# Nanobody substitutions at the interface with ClpS

The target is the ATP-dependent Clp protease adapter protein ClpS from an unclassified Pseudanabaena.

Target sequence: MSTETIERTSTVRKIAPRYRVLLHNDEYNSMEHVVETLMQVVNGLTQPQAVDIMMEAHTNGCALVITCVMEHAEFYCEGLQSKGLTSTIEPES

Starting nanobody, numbered sequentially along the chain: QVQLQESGGGLVQAGGSLRLSCAASGRTFSLLGMGWFRQAPGKEREFVAAVAVISGTTYYADSVKGRFTISRDNAKNTVFLQMNSLKPEDTAVYYCAGFTVSSTKSFSNPFDYWGKGTQVTVSS

All structures and binding outcomes below are model predictions rather than measurements.

## 1. S106P/F107M

The binder's CDR3 substitutions S106P/F107M are expected to enhance affinity over the starting nanobody. P106 stays against target E27 but gives up serine's hydrogen bonds to the D26 and E27 backbone. M107 keeps a backbone bond to target N29 and packing with N25, D26, V34 and M54, reaching L23 while leaving M31 and A57. Binder Y59 gains a hydrogen bond to target D52. Proline may stiffen the loop and flexible methionine may fit the pocket better, but their effects are not separated. This design becomes the baseline, the best so far, on which the next is built.

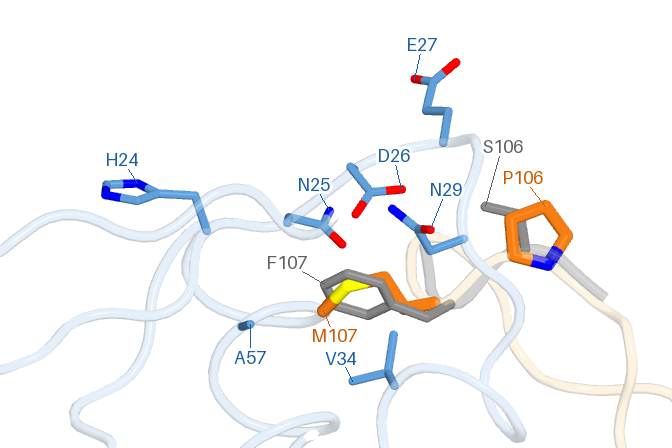
F107M and S106P, with old side chains in gray and new ones in orange, beside target N25, D26, E27, N29 and V34 in blue. In every panel, a dashed line is a polar contact in that particular model; the discussion ignores those that don't recur across predictions.

## 2. A52G/P110I

A52G/P110I is expected to reduce affinity sharply. CDR2 position 52 only grazes the target as either residue. In CDR3, I110 retains proline's contacts with target M31 and H58 but loses M54, while binder M107 loses target L23. Both substitutions loosen backbone restraints, which may unsettle the loops. The baseline stands.

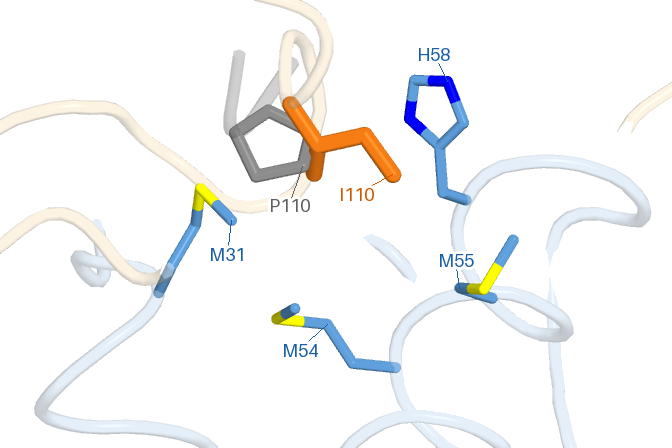
P110I with target M31, M54, M55 and H58.

## 3. Y59W/T100L

Y59W/T100L has no clear predicted effect. In CDR2, W59 keeps tyrosine's packing with target M55, E56 and T59, and trades hydrogen bonds to D52 for packing there and a bond to E56. CDR3 residue 100 remains at the fringe of target M31, and binder M107 gains a backbone bond to target H58 but loses L23. These exchanges may cancel, and neither substitution is kept.

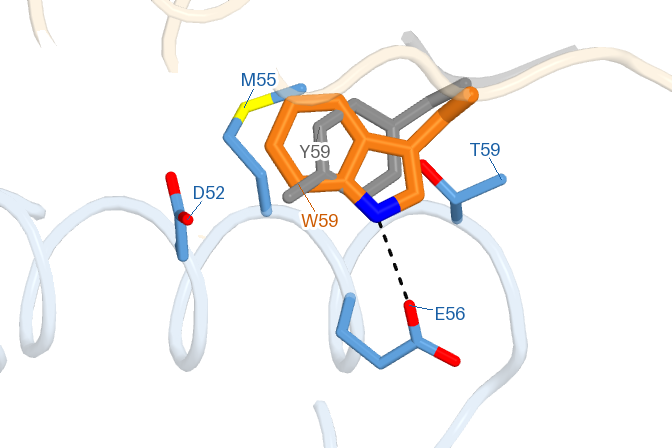
Y59W with target D52, M55, E56 and T59.

## 4. S102D

S102D is expected to leave affinity essentially unchanged. The CDR3 serine only brushes target M31 and E32, and aspartate puts a negative charge near E32. Any repulsion appears tolerated at this peripheral site. The baseline is retained.

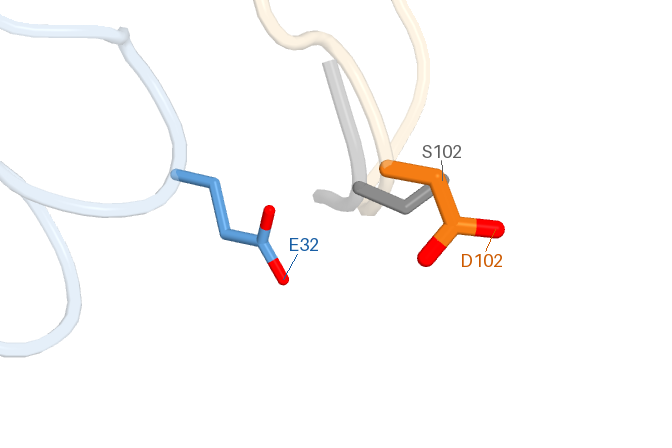
S102D with target E32.

## 5. I54G/S102D

For I54G/S102D, the predicted effect is neutral. Glycine removes most of the packing between CDR2 residue 54 and target P48, while D102 again lies near target E32. Since S102D alone is neutral on this baseline, the P48 contact seems to contribute little. The pair is not adopted.

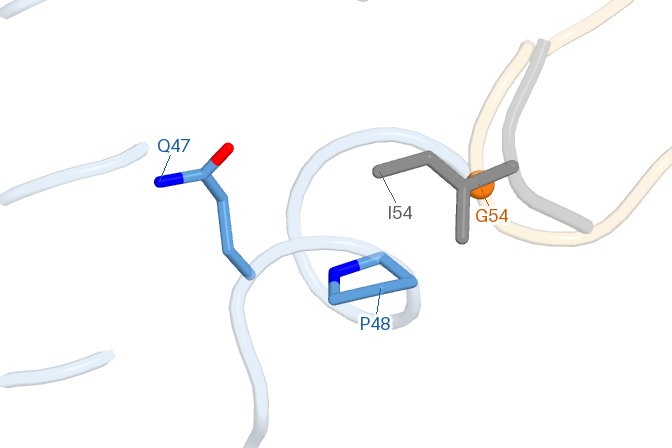
I54G with target Q47 and P48.

## 6. F99Y/S102V

The predicted effect of F99Y/S102V is strongly negative, and the model cannot place this binder reliably. In the baseline, CDR3 residue F99 rests against target M31, V51, M54 and M55, whereas S102 is peripheral. A hydroxyl on that nonpolar patch is a plausible cause, though valine may contribute. Both substitutions are dropped.

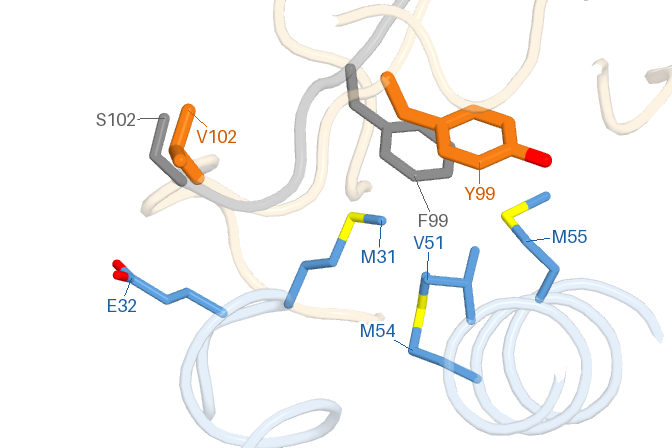
F99Y and S102V with target M31, E32, V51, M54 and M55.

## 7. Y59W/F111Y

Y59W/F111Y is expected to enhance affinity. As in design 3, the indole lies across target D52, M55, E56 and T59 and hydrogen-bonds to E56, and binder M107 gains a backbone bond to target H58. CDR3 residue 111 only skims target M55 and H58 with either ring. Y59W gives no predicted gain alongside T100L, so its partner seems to matter, although the contacts do not show how. This design becomes the baseline.

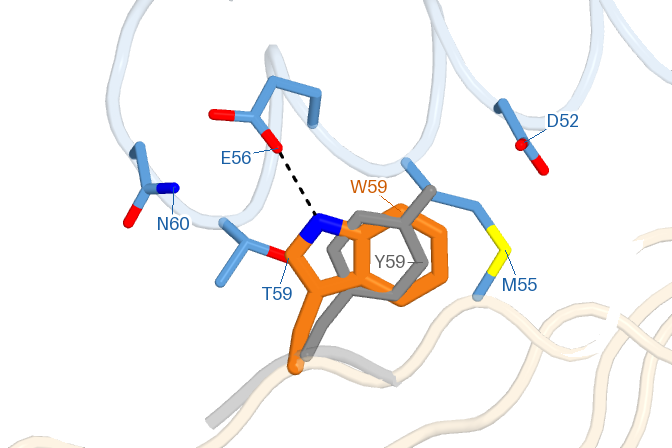
Y59W with target D52, M55, E56, T59 and N60.

## 8. W59Y/M107W

W59Y/M107W has a negative predicted effect. Y59 recovers its hydrogen bonds to target D52 but loses the E56 bond and the T59 packing. W107 spreads further than methionine, touching target L23, H24, M31 and A57 and hydrogen-bonding to D26, yet loses the backbone bond to H58. The large ring may strain the pocket, or the reversion may be responsible. The baseline is unchanged.

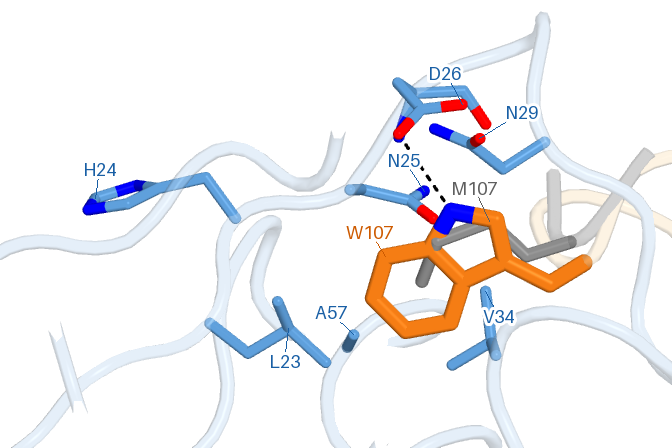
M107W with target L23, H24, N25, D26, N29, V34 and A57.

## 9. S103A/S108R

S103A/S108R, both in CDR3, is expected to reduce affinity. A103 still touches target M31 but lacks the backbone bond to E32. R108 loses serine's hydrogen bond to target E27, while packing against N25 and E27 and forming backbone bonds to N25 and H58. The new contacts apparently do not make up for the lost bonds, and the baseline holds.

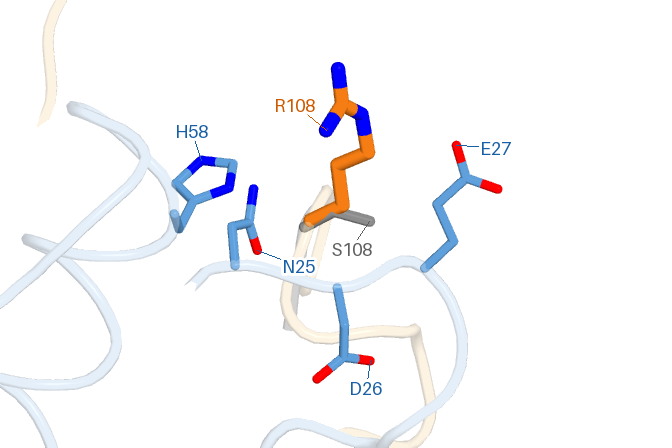
S108R with target N25, D26, E27 and H58.

## 10. P106I/S108R

With P106I/S108R, the predicted effect is negative. I106 contacts target E27 as proline does. R108 replaces serine's hydrogen bond to E27 with a salt bridge and makes backbone bonds to target D26 and H58, while binder M107 shifts from target D26 toward A57. Charge pairing may not offset the bulk of arginine or the loss of proline's rigidity. Neither substitution is carried forward.

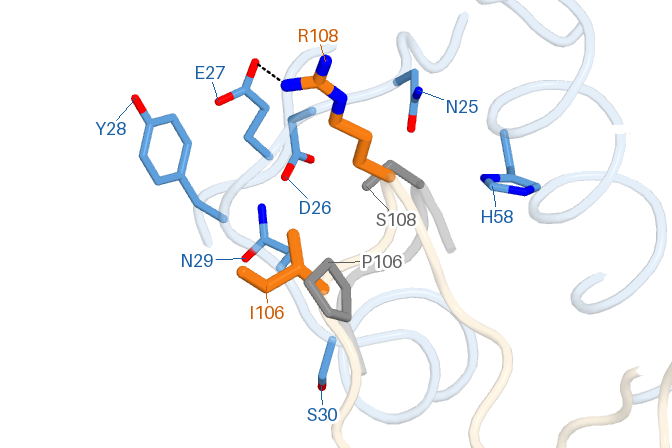
S108R and P106I with target N25, D26, E27, N29 and H58.

## 11. W59H/F99Y

W59H/F99Y is expected to reduce affinity greatly. The smaller H59 touches target E56 and T59 but loses D52, M55 and the hydrogen bond to E56. Y99 keeps target M31 and M55 but loses V51 and M54. Both aromatic sites shed packing, and the result agrees with design 6 in suggesting that a hydroxyl suits position 99 poorly. The baseline remains.

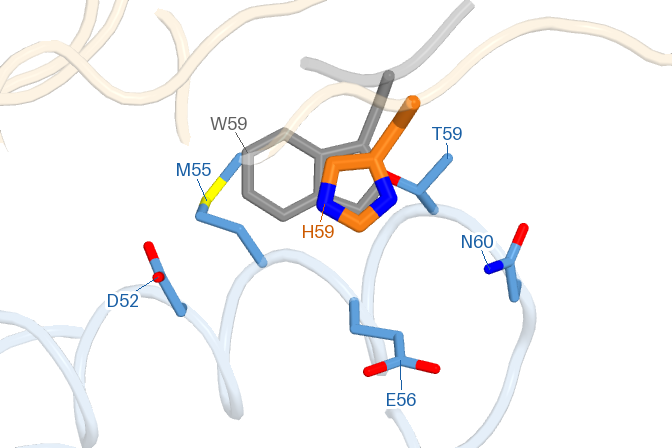
W59H with target D52, M55, E56, T59 and N60.

## 12. W59S

W59S has a strongly negative predicted effect. Serine reaches only target T59, giving up the packing with D52, M55 and E56 and the E56 hydrogen bond. This single substitution suggests that a broad ring covering the target helix is a major part of the interface. W59 is kept.

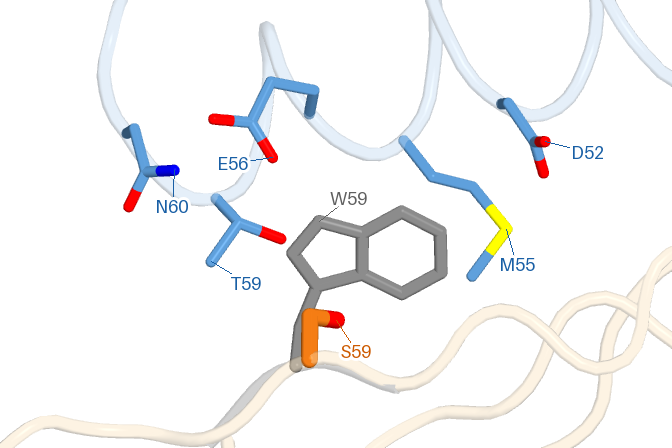
W59S with target D52, M55, E56, T59 and N60.

## 13. V101P

V101P is expected to reduce affinity. The CDR3 valine makes only glancing contacts, whereas proline packs against target Q47 and V51. Binder A52 and V53 also gain contacts, but binder L32 loses target V51, and binder T57 and W59 lose their interactions with target D52. Proline may shift the neighboring loops at a net cost, and it is not retained.

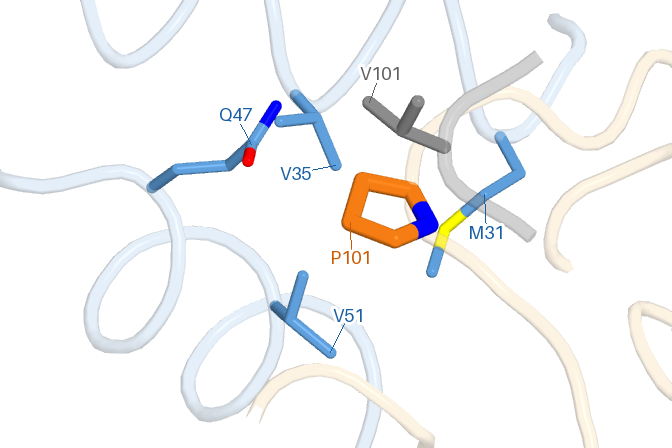
V101P with target M31, V35, Q47 and V51.

## 14. S108G/Y111F

The predicted effect of S108G/Y111F is negative. G108 makes backbone bonds to target N25, D26 and H58 but loses serine's packing and hydrogen bond with E27. F111 packs more closely than tyrosine against target M55 and H58. Loss of the serine bond, shared with designs 9 and 10, is a possible cause, but removal of the tyrosine hydroxyl may also count. The baseline stays.

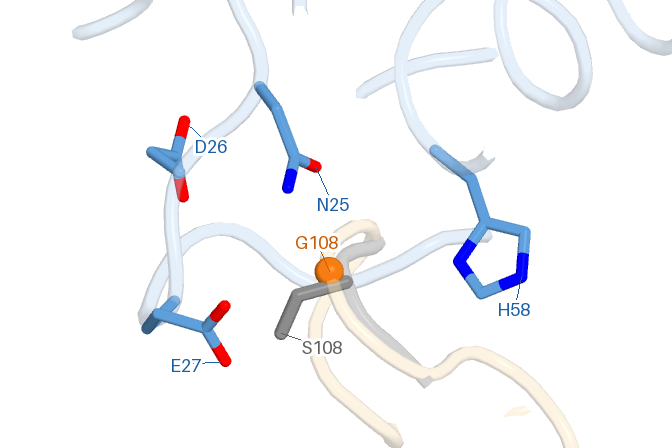
S108G with target N25, D26, E27 and H58.

## 15. L32P

L32P is expected to make little difference to affinity. In CDR1, proline preserves leucine's contact with target V51, and binder V101 gains packing with target Q47. Either nonpolar residue appears adequate here, so the baseline keeps leucine.

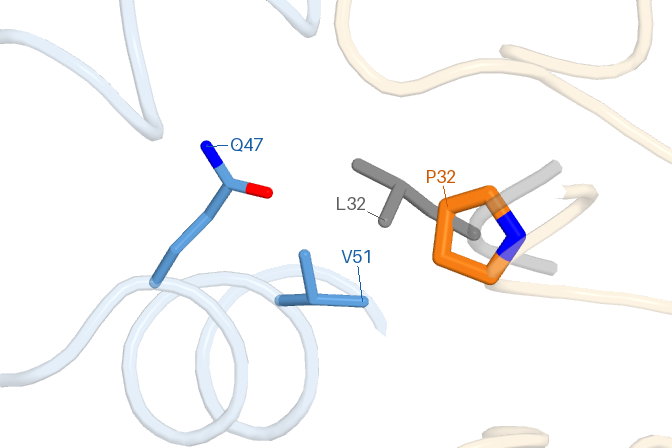
L32P with target Q47 and V51.

## 16. T100S/M107R

For T100S/M107R, the predicted effect is strongly negative. S100 has no stable target contact, though threonine has little to lose. R107 leaves the pocket at target N25, D26, V34 and M54, loses the backbone bonds to N29 and H58, and only brushes the E27–S30 loop. Binder S103, K105 and P106 also lose contacts. A partly nonpolar pocket probably cannot bury this charge, and the design is set aside.

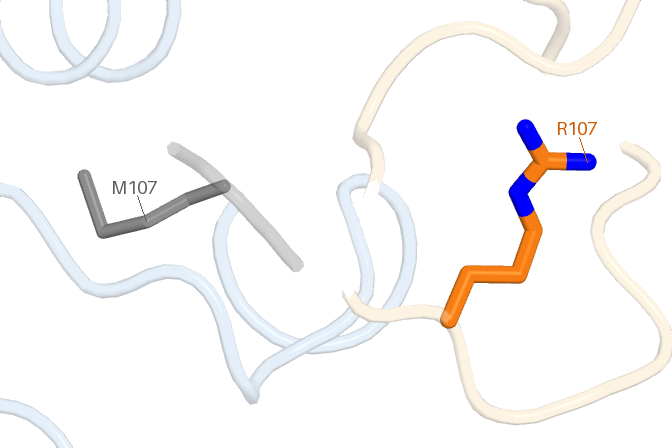
M107R, with the old binder laid onto the new pose and no target residue close enough to be drawn.

## 17. S55K/S103G

S55K/S103G has a neutral predicted effect. In CDR2, K55 exchanges serine's hydrogen bond to target D52 for packing with P48 and D52, and binder T57 also gains packing with D52. G103 loses contact with target M31 but keeps the backbone bond to E32, which needs no side chain. The changes appear tolerated together but are not adopted.

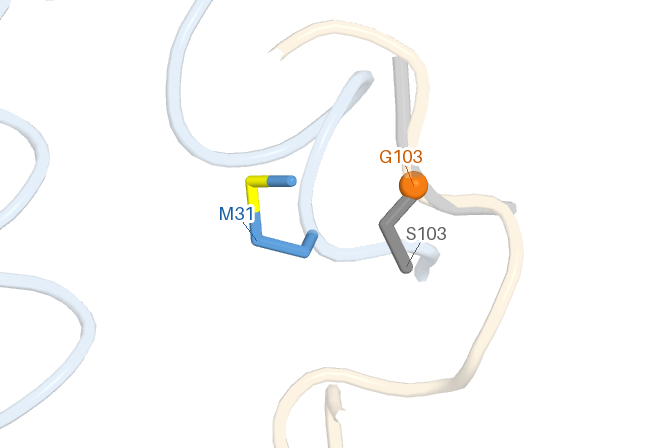
S103G with target M31.

## 18. S102D

On the present baseline, S102D is expected to enhance affinity. Aspartate again replaces a marginal serine and sits near the like-charged target E32, so the contacts do not explain the gain. The contrast with design 4 may reflect the W59/Y111 background or variability in the prediction. This design becomes the baseline.

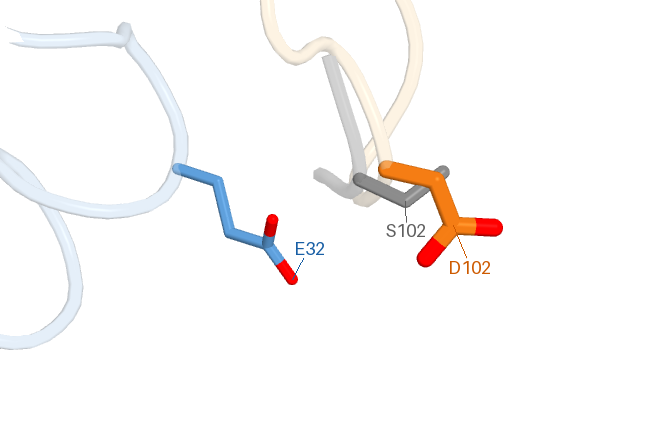
S102D with target E32.

## 19. S103G/T104R

S103G/T104R is expected to reduce affinity. G103 again keeps the backbone bond to target E32 and loses M31. In CDR3, T104 grazes target S30 and E32, while arginine grazes only S30 and forms no salt bridge. Binder S108 gains backbone bonds to target N25 and H58. Design 17 tolerates S103G, which casts suspicion on arginine, but the backgrounds differ. The baseline is retained.

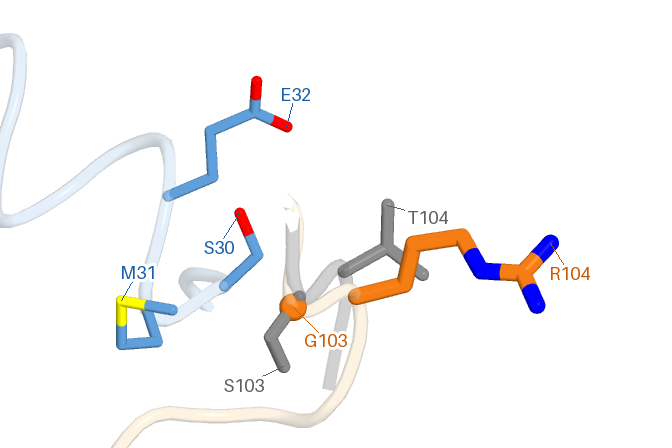
S103G and T104R with target S30, M31 and E32.

## Resulting design and target preferences

The best design is design 18, carrying Y59W/S102D/S106P/F107M/F111Y. It has a confidently modelled interface and is expected to enhance affinity greatly over the start.

Final sequence: QVQLQESGGGLVQAGGSLRLSCAASGRTFSLLGMGWFRQAPGKEREFVAAVAVISGTTWYADSVKGRFTISRDNAKNTVFLQMNSLKPEDTAVYYCAGFTVDSTKPMSNPYDYWGKGTQVTVSS

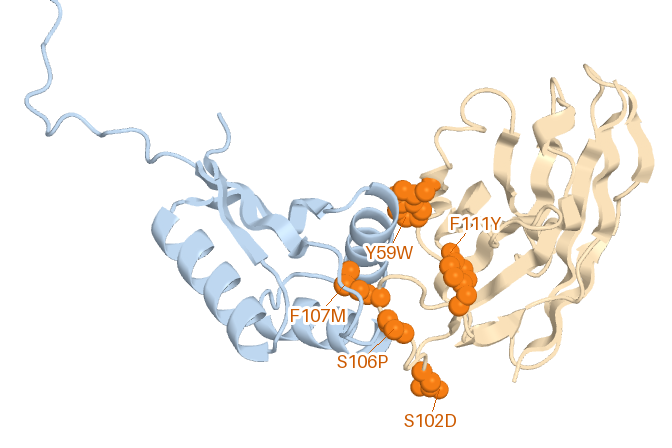
The whole final complex, with the target in pale blue, the binder in pale orange and side chains that differ from the start as orange spheres.

The predictions favor an interface built on binder positions 59, 99 and 107. Position 59 calls for a large aromatic, tryptophan or tyrosine, across target M55, E56 and T59. Position 99 suits phenylalanine on the nonpolar patch of target M31, V51, M54 and M55. Position 107 suits an uncharged, moderately sized residue such as methionine, which reaches target V34 and M54 while its backbone bonds to N29 and H58.

Around these, the favored binder keeps P106 and S108 against target E27, P110 against target M31, M54 and H58, and backbone bonds from residues 103 and 105 to target E32 and M31. Binder D102 and Y111 are retained without a clear contact-based explanation, while positions 32, 54 and 55 appear more permissive.

The predictions argue against serine at binder position 59 and proline at 101. On evidence from paired substitutions, they also disfavor tyrosine at 99, arginine at 107, and arginine or glycine at 108. Extra contacts or a salt bridge do not by themselves raise predicted affinity for this target.